# Refining an antibody Fv against chum salmon cystatin

The target is cystatin from Oncorhynchus keta: GLVGGPMDANMNDQGTRDALQFAVVEHNKKTNDMFVRQVAKVVNAQKQVVSGMKYIFTVQMGRTPCRKGGVEKICSVHKDPQMAVPYKCTFEVWSRPWMSDIQMVKNQCES

The starting Fv, numbered sequentially along each chain, is: VH: QVQLVQSGAEVKKPGASVKVSCKAFGYTFTYYNMHWVRQAPGQGLEWVGWIYPPEDKTNYAQKFQGRVTMTRDTSISTAYMELSRLRSDDTAVYYCARFNLVFRKLDIWGQGTMVTVSS VL: DIQMTQSPSSVSASVGDRVTIACRASESDSNYLNWYQQRPGKAPQLLIYAADSLQSGVPSRFSGSGSGTDFTLTINSLQPEDFATYYCQQLYGGLWTFGGGTKLEIK

Co-folded model of the target and the binder:
């Protein structure tokens, strides 16, 4: 709503997609896995007007066959759950594009 | 195809103003900041500033404060940089470049606009 | 203001050589340091972002490393098209700063 509480975020919106992509990049920097993880499912996406926009995602993350190494490429999550080893995460991203600023403010996952 | 196309070369006298345009193609103009970077002949790259197209928010390098104005027209996906009170040392190629916030990089550059300031 | 120092200012090398170019920031910041290549008469092109991430379409002979205030660009097995000027660039406090450039010339 207009009062600054969280509202649904539309995954077709570029700001929402950028925020989630940023969260995935930051998450992969923190994992000890040699393989890249990607979003397997968006369970929930919200946004909240603050000084900028705060995005709140609940997602399932799954392993891909692609190795970490700074190479951008398209990688799909393994279809077999034993290979994907999925886990649920909550990400919060604070975005102020006019300041060229985007920050990961929450990166919490179930282990 | 994603590209930035800039206006043609300009020749100006000292004291005049110049306005360079940068038209975006192949992407949603309002989703990315637009940066301006200049390069004097034989010299390195110098950041001038940026504009955030959804709003009239800008950030200029201190050297250009008071002389540069960056604007945009979102209806034609075009960014503008105007530099006033031109001096001979403003002679340079002026580039626009798209800023990708997720990766904090200038990933698409215009072809450049030569501005020559001579008496 | 952050200052970016590139070294060397120029380097002569032969096709097949390995070249390393350094960039030092005056203050510690994030790993959001980028490298650009500029061939004569052309606009700059992005090579490396976030210190060590290779831009799509850039040959694997290019690599970046470093963190904090010290960063390097390495080119393995130089090719004729690699003779160009290279710039580092960093964001600090909402301001963007380019290094002075390194001109790579054929020996």
């Amino acid at each position: 709503g207009l009062v600054g509480g969280p509202m649904d975020a539309n995954m077709n919106d570029q700001g929402t997609r950028d925020a989630l992509q940023f969260a995935v990049v930051e998450h992969n920097k923190k994992t000890n896995d040699m393989f890249v993880r990607q979003v397997a499912k968006v369970v929930n996406a919200q946004k909240q007007v603050v000084s900028g926009m705060k995005y709140i995602f609940t997602v399932q993350m799954g392993r891909t066959p692609c190795r970490k190494g700074g190479v951008e490429k398209i990688c799909s999550v393994h279809k077999d759950p034993q290979m994907a080893v999925p886990y649920k995460c909550t990400f919060e991203v604070w975005s102020r594009p006019w300041m060229s600023d985007i920050q990961m403010v929450k990166n919490q996952c179930e282990s | 195809q994603v590209q930035l196309v800039q206006s043609g070369a300009e020749v100006k006298k000292p004291g005049a103003s110049v306005k360079v345009s940068c038209k975006a193609f192949g992407y949603t103009f309002t989703y990315y900041n637009m940066h301006w970077v200049r390069q004097a002949p034989g010299q390195g790259l110098e950041w001038v500033g940026w504009i955030y197209p959804p709003e009239d928010k800008t950030n200029y390098a201190q050297k250009f404060q008071g002389r540069v104005t960056m604007t945009r027209d979102t209806s034609i996906s075009t960014a503008y940089m105007e530099l006033s009170r031109l001096r001979s040392d403003d002679t340079a190629v002026y580039y626009c470049a798209r800023f990708n916030l997720v990766f904090r990089k200038l990933d698409i550059w215009g072809q450049g606009t030569m501005v020559t300031v001579s008496s | 203001d952050i200052q970016m120092t590139q070294s060397p200012s120029s380097v002569s090398a032969s096709v097949g050589d390995r070249v390393t170019i350094a960039c030092r920031a005056s203050e510690s910041d994030s790993n959001y340091l980028n490298w650009y290549q500029q061939r004569p008469g052309k606009a700059p092109q992005l090579l490396i972002y976030a210190a060590d991430s290779l831009q799509s379409g850039v040959p694997s002979r290019f690599s970046g490393s470093g963190s904090g205030t010290d960063f390097t660009l390495t080119i393995n097995s130089l090719q004729p098209e690699d003779f160009a000027t290279y710039y580092c660039q960093q964001l600090y406090g909402g301001l963007w700063t380019f290094g002075g450039g390194t001109k790579l010339e054929i020996k």

Every structure and every shift in binding described here comes from computation, not from experiment.

## VH N33Y and VH R104Y

VH N33 and VH R104 hydrogen-bond to the target backbone, at P97 and I102 respectively. What is the consequence for binding when both become tyrosine?

Predicted binding is greatly reduced, and the starting Fv remains the working design. The mutant cannot be placed reliably on the target. Bulky rings may spoil the backbone bonds, but neither substitution can be blamed individually.

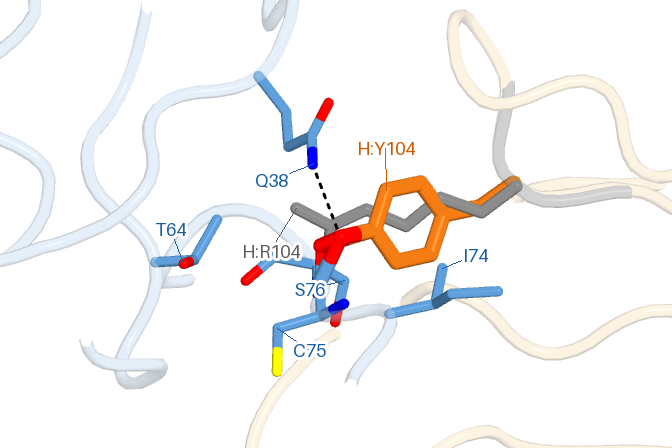
VH R104Y near target Q38, T64, I74, C75 and S76, with the old binder overlaid on the new pose, the old side chain grey, the new one orange and target residues blue. In every panel, a dashed line is a polar contact in that particular model; the description keeps to bonds found in a majority of the models.

## VL L91K and VL G93R

In CDR-L3, VL L91 only grazes target S100, and VL G93 makes no lasting contact. Would swapping the working design for the VL L91K, G93R mutant improve our hit?

Yes, a large improvement is predicted, and this becomes the working design. VL K91 hydrogen-bonds to the backbone of target M99 and S100 and forms a salt bridge with D101, while VH R104 gains packing against target F22 and I102. A long side chain with a polar tip probably suits the exposed backbone here. VL R93 finds no steady partner, though its contribution cannot be separated out.

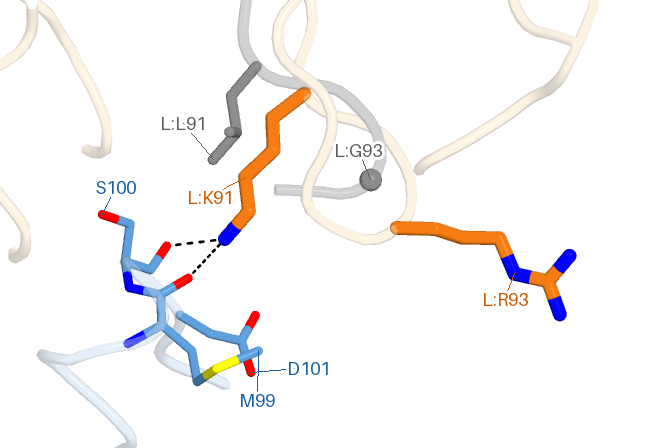
VL L91K and G93R with target M99, S100 and D101.

## VH T28I with VL S30R, S53R and W96V

Of these four positions, only VL W96 reaches the target, brushing S100. Do the substitutions together favour or disfavour binding?

They are predicted to disfavour it and are dropped. VL R53 lies near target K29, VL R30 skims D101 and Q103, and VH I28 and VL V96 make no steady contact. VL K91 loses its salt bridge, and VH R104 its packing. Repulsion from target K29 and removal of the large tryptophan are both plausible causes.

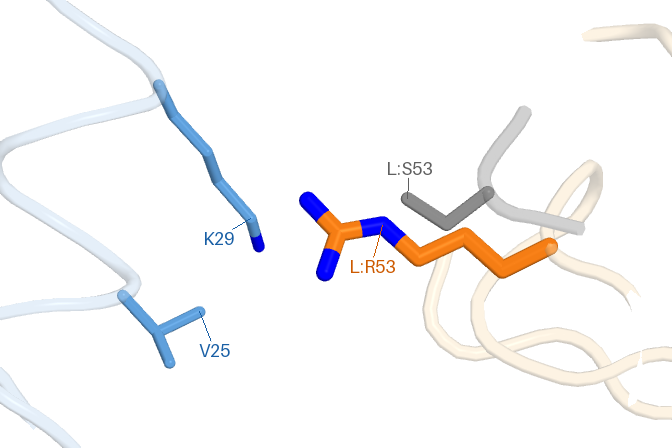
VL S53R with target V25 and K29.

## VH D56G and VH K57L

In CDR-H2, VH K57 rests against target W98, while VH D56 has no stable partner. Is complex formation favoured or disfavoured by VH D56G with K57L?

It is disfavoured in the prediction, so the working design stands. VH L57 still meets target W98, but VL K91 loses both backbone hydrogen bonds. Glycine may loosen CDR-H2 and shift the fit, although the local contacts do not explain the loss.

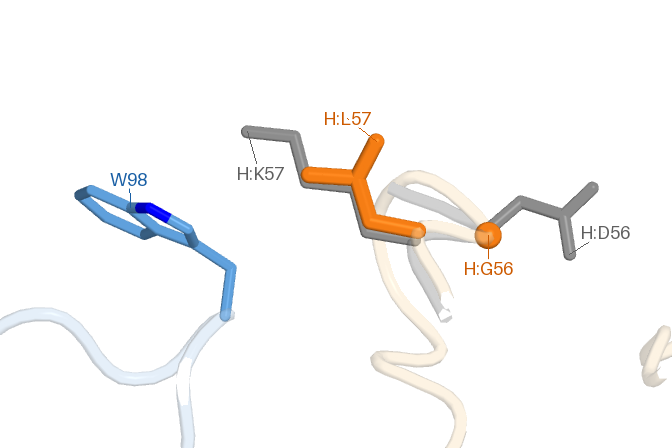
VH K57L and D56G with target W98.

## VH Y31H, K57L and F103Y with VL S53K

VH Y31, K57 and F103 lie against target Q14, W98 and V25 respectively, and VL S53 has no regular contact. Would these four substitutions disrupt binding?

Yes, modelled binding is severely disrupted, and the mutant is set aside. VH H31 adds a hydrogen bond to target Q14, VH Y103 bonds to Q21 and E72, VL K53 grazes G69, and VH L57 stays on W98. However, VH R104 loses its packing and VL K91 its bond to target M99. New hydrogen bonds need not improve the interface as a whole, perhaps because polar groups must shed water to form them.

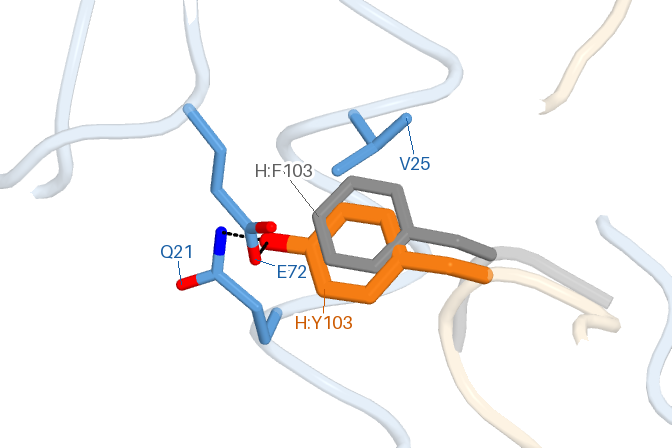
VH F103Y with target Q21, V25 and E72.

## VH Y31H and VH N100V

VH Y31 in CDR-H1 touches target Q14, whereas VH N100 in CDR-H3 makes no lasting contact. What happens to binding with histidine and valine in their places?

Predicted binding is reduced, and the pair is not kept. VH H31 still touches target Q14 and VH V100 finds no partner, but VH R104 no longer packs against target F22 and I102. The asparagine may help shape CDR-H3 without touching the target itself.

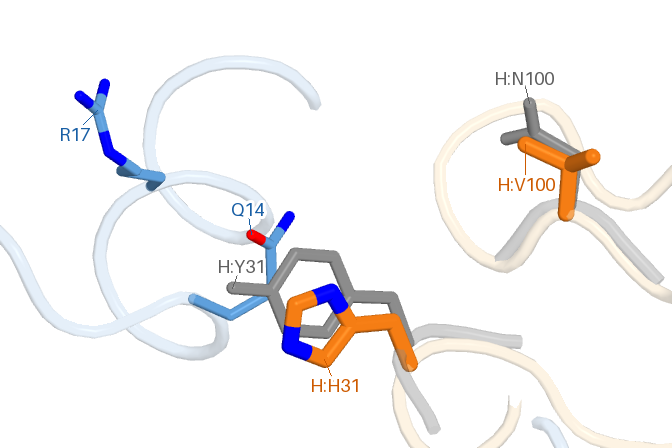
VH Y31H and N100V with target Q14 and R17.

## VH Y31N, K57L and F103H with VL K91N

The three VH residues contact target Q14, W98 and V25, and VL K91 bonds to M99, S100 and D101. Would trading the working design for this mutant be an improvement?

No, it is a predicted setback. The new VH residues keep those packing partners, but VL N91 scarcely reaches target S100 and makes none of the lysine's bonds. VH R104 takes up a salt bridge with target D101. Asparagine is probably too short at VL 91, though the other substitutions may share the cost.

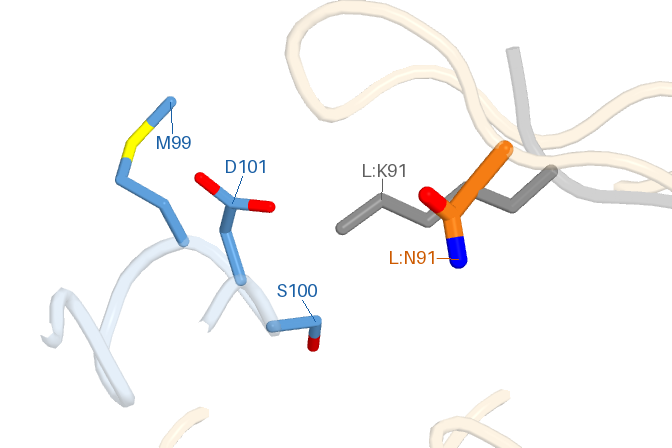
VL K91N with target M99, S100 and D101.

## VL K91Y

Here VL K91 changes alone, giving up the charged tip that pairs with target D101 and bonds to the M99 and S100 backbone. Does tyrosine favour or disfavour binding?

It is predicted to do neither, and lysine stays. VL Y91 keeps the backbone bond to target M99, and VL W96 gains packing on S100, while VH R104 loses its packing. Positive charge thus seems dispensable at VL 91. What lysine and tyrosine share is reach and a hydrogen-bond donor.

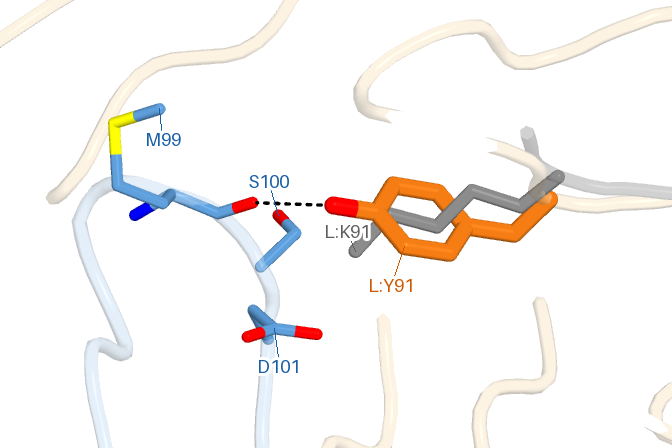
VL K91Y with target M99, S100 and D101.

## VH Y31H

VH Y31 leans on target Q14, a helix residue. Is complex formation favoured or disfavoured by VH Y31H on its own?

Neither, as computed binding is about the same, and the working design is unchanged. VH H31 keeps the packing and adds a hydrogen bond to target Q14, while VL K91 exchanges its backbone bonds for packing on target D101. These changes may cancel. The earlier losses involving VH Y31H therefore probably depend on its companions.

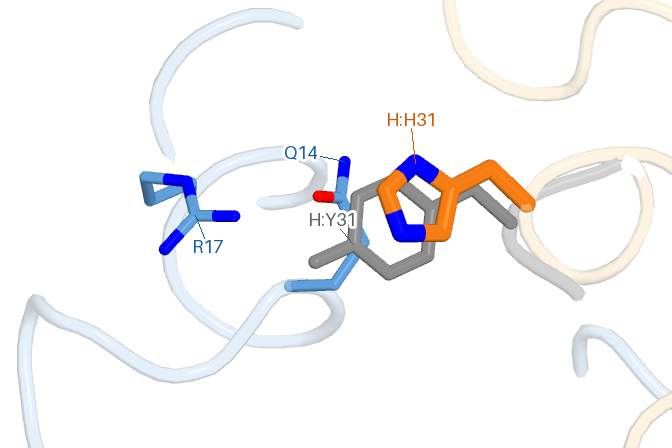
VH Y31H with target Q14 and R17.

## VH Y31H and VL N31D

VH Y31 contacts target Q14, while VL N31 in CDR-L1 has no steady partner. Would VH Y31H with VL N31D disrupt binding?

No, predicted binding looks undisturbed, though the pair is not adopted. VH H31 again bonds to target Q14, and VL D31 stays unengaged. Elsewhere, VH D107 comes near the like-charged target E72 and VL K91 loses its bond to M99, possibly offsetting any gain.

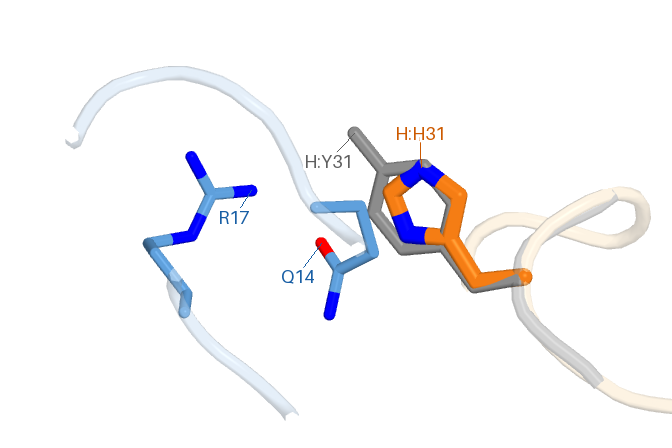
VH Y31H in this double mutant, with target Q14 and R17.

## VH T28I and Y31H with VL S30R and L95P

Among these positions, only VH Y31 has a steady contact, with target Q14. What do the four substitutions mean for binding?

Predicted binding is slightly enhanced, and all four enter the working design. VH H31 hydrogen-bonds to target Q14 and VL R30 brushes Q103, while VH I28 and VL P95 make no lasting contact. VH R104 gains a salt bridge with target D101 as VL K91 loses its bond to S100. Proline may stiffen CDR-L3, but no single substitution can take the credit.

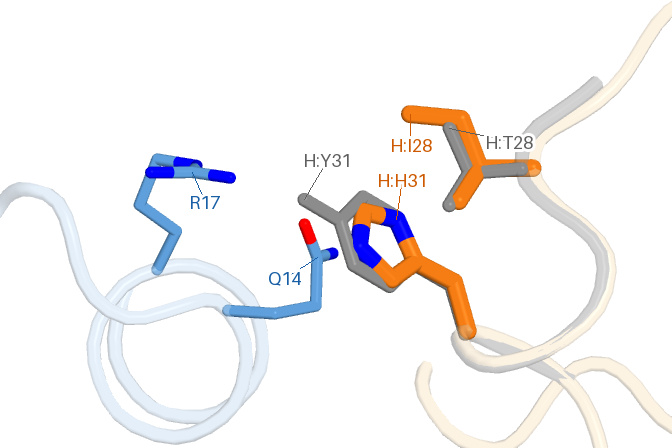
VH Y31H and T28I with target Q14 and R17.

## VH H31D

VH H31 now both packs against and hydrogen-bonds to target Q14. Would switching to the VH H31D mutant improve our hit?

No, a slight setback is predicted, and histidine stays. VH D31 keeps the packing without the hydrogen bond. Bonds from VH R104 to target I102 and from VL Y32 to target E26 also disappear. A short, charged side chain probably suits this spot less well than a ring.

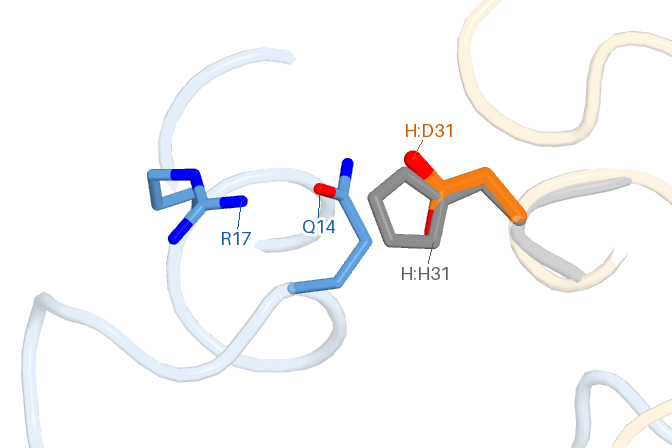
VH H31D with target Q14 and R17.

## VH H31S, W50V, F99Y and V102T

VH H31 bonds to target Q14, and VH W50 bonds to the W98 backbone while covering M99 and S100. VH F99 touches target S100, and VH V102 sits against D18, Q21 and F22. Is complex formation favoured or disfavoured when all four change?

It is predicted to be disfavoured, and none is kept. VH Y99 and T102 add backbone hydrogen bonds to target S100 and D18 respectively, but VH S31 and V50 hardly reach the target. The new bonds probably cannot repay the contact lost with the two rings.

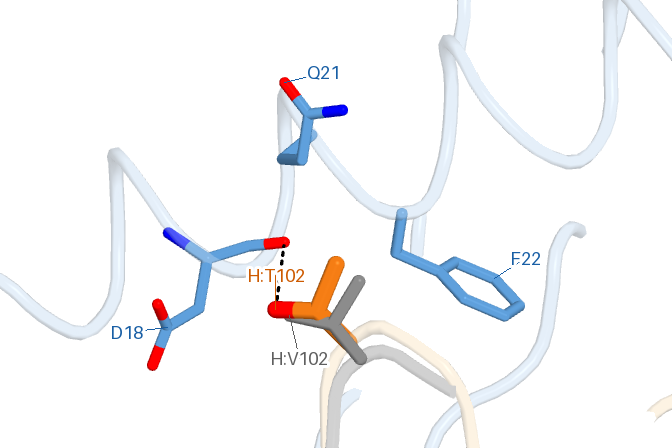
VH V102T with target D18, Q21 and F22.

## VH F99H

VH F99 in CDR-H3 presses against target S100. Does histidine here favour or disfavour binding?

It does neither in the prediction, and phenylalanine remains. VH H99 only skims target S100, and VH H35 and W50 lose hydrogen bonds to that loop. New contacts from VH F103 to target Q21 and from VL Y32 to target K29 may compensate.

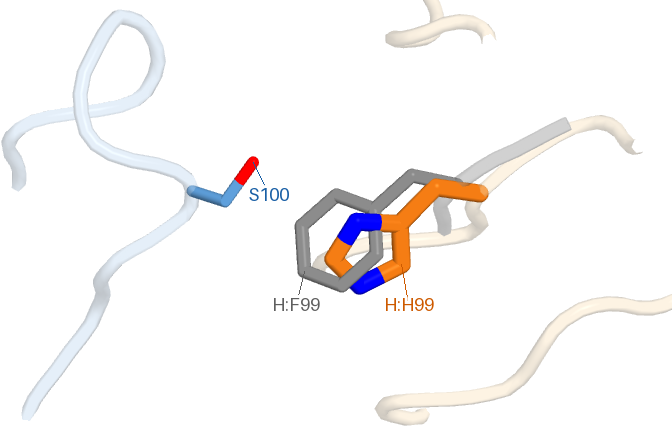
VH F99H with target S100.

## VH Y32H, K57L and F103Y with VL S53K

VH K57 meets target W98 and VH F103 meets V25, while VH Y32 and VL S53 lack steady partners. Would this combination disrupt binding?

No, modelled binding looks much the same, and the working design is retained. VH L57 stays on target W98, VH Y103 bonds to Q21 and touches V25 and E72, and the other two remain unengaged. Three of these substitutions appeared in a mutant that fared far worse, so their effect seems to depend on the surrounding sequence.

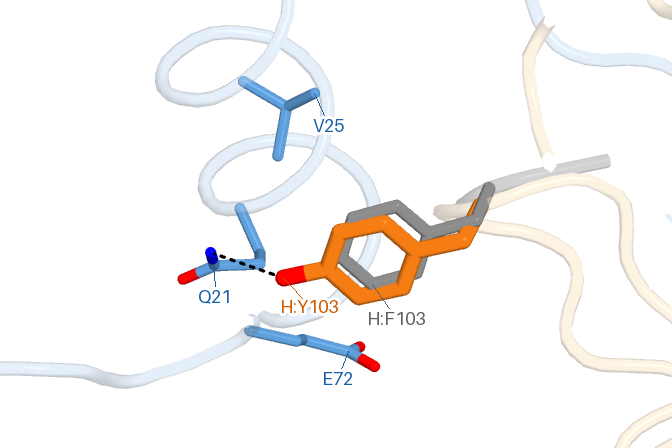
VH F103Y with target Q21, V25 and E72.

## VH H31N, K57L and F103H with VL P95L

VH H31, K57 and F103 contact target Q14, W98 and V25, and VL P95 has no regular contact. What follows for binding when all four are replaced?

Predicted binding falls sharply, and the mutant is discarded. The packing partners survive, but VH N31 lacks the hydrogen bond to target Q14. VH R104 loses its bonds to target D101 and I102 and pairs with E26, close to the positive K29. This rearrangement may be the cost, though its trigger is unclear.

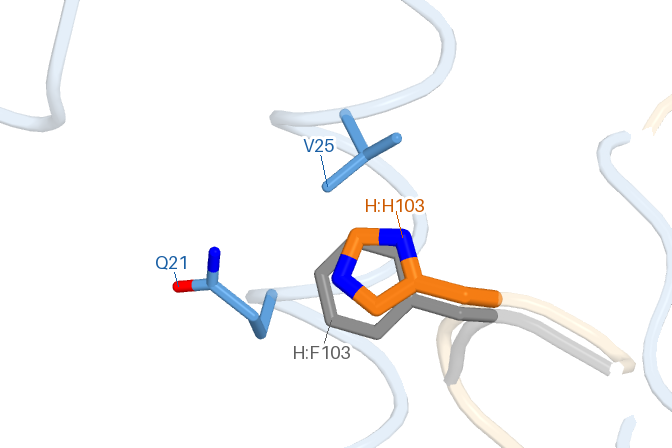
VH F103H with target Q21 and V25.

## VL N31D

VL N31 still makes no lasting contact with the target. Would replacing the working design with the VL N31D mutant improve our hit?

Yes, a slight improvement is predicted, and the substitution is kept. VL D31 has no steady partner either, so the contacts do not explain the gain. Alongside VH Y31H it earlier made no clear difference, which suggests a small effect that depends on context.

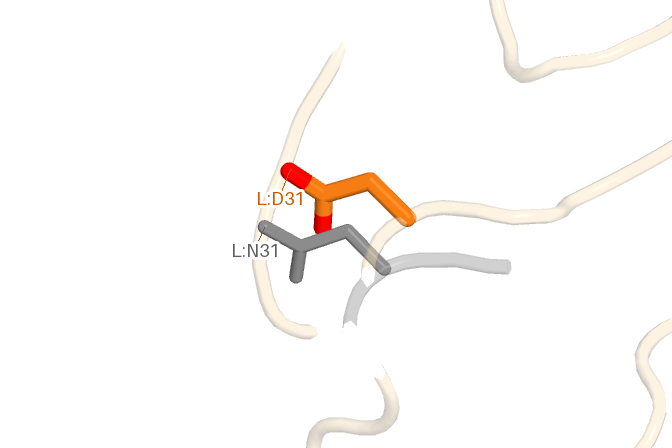
VL N31D, with no target residue near enough to draw.

## What this cystatin wants from a binder

The best design overall carries VH T28I and Y31H with VL S30R, N31D, L91K, G93R and L95P. Its interface is confidently modelled, and it is predicted to bind far better than the starting Fv.

Its sequence is: VH: QVQLVQSGAEVKKPGASVKVSCKAFGYIFTHYNMHWVRQAPGQGLEWVGWIYPPEDKTNYAQKFQGRVTMTRDTSISTAYMELSRLRSDDTAVYYCARFNLVFRKLDIWGQGTMVTVSS VL: DIQMTQSPSSVSASVGDRVTIACRASESDRDYLNWYQQRPGKAPQLLIYAADSLQSGVPSRFSGSGSGTDFTLTINSLQPEDFATYYCQQKYRGPWTFGGGTKLEIK

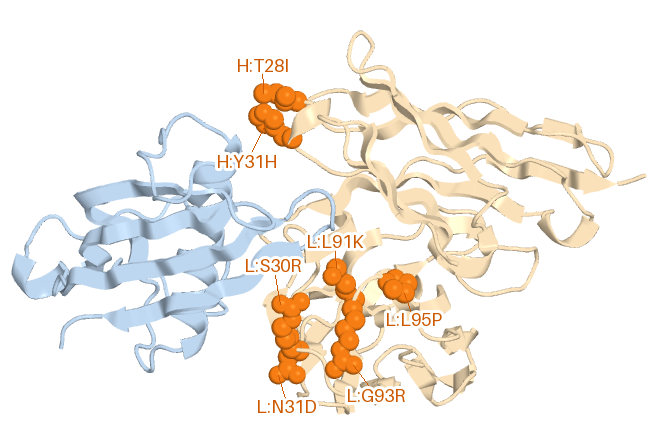
The final complex, with the target pale blue, the binder pale orange and side chains that differ from the start as orange spheres.

The predictions favour a binder that holds the target's P97 to I102 stretch through packing and backbone hydrogen bonds. Aromatic VH W50, Y52 and F99 supply packing, along with VH L101 and K57, while VH N33, H35, W50 and R104 supply hydrogen bonds. At VL 91, changed together with VL 93 in the largest gain, they favour a long side chain with a donor, either lysine or tyrosine.

On the target's helix, they favour hydrophobic VH V102 and F103 against D18, Q21, F22 and V25. A histidine or tyrosine ring at VH 31 meets target Q14, and VL Y32 bonds to target E26.

They lean against small side chains at VH 31, VH 50 and VL 91, tyrosines at both VH 33 and VH 104, and arginine near target K29, although most of that evidence comes from combined substitutions. An extra hydrogen bond alone is a poor guide to predicted binding, so check what the rest of the interface gives up to make it.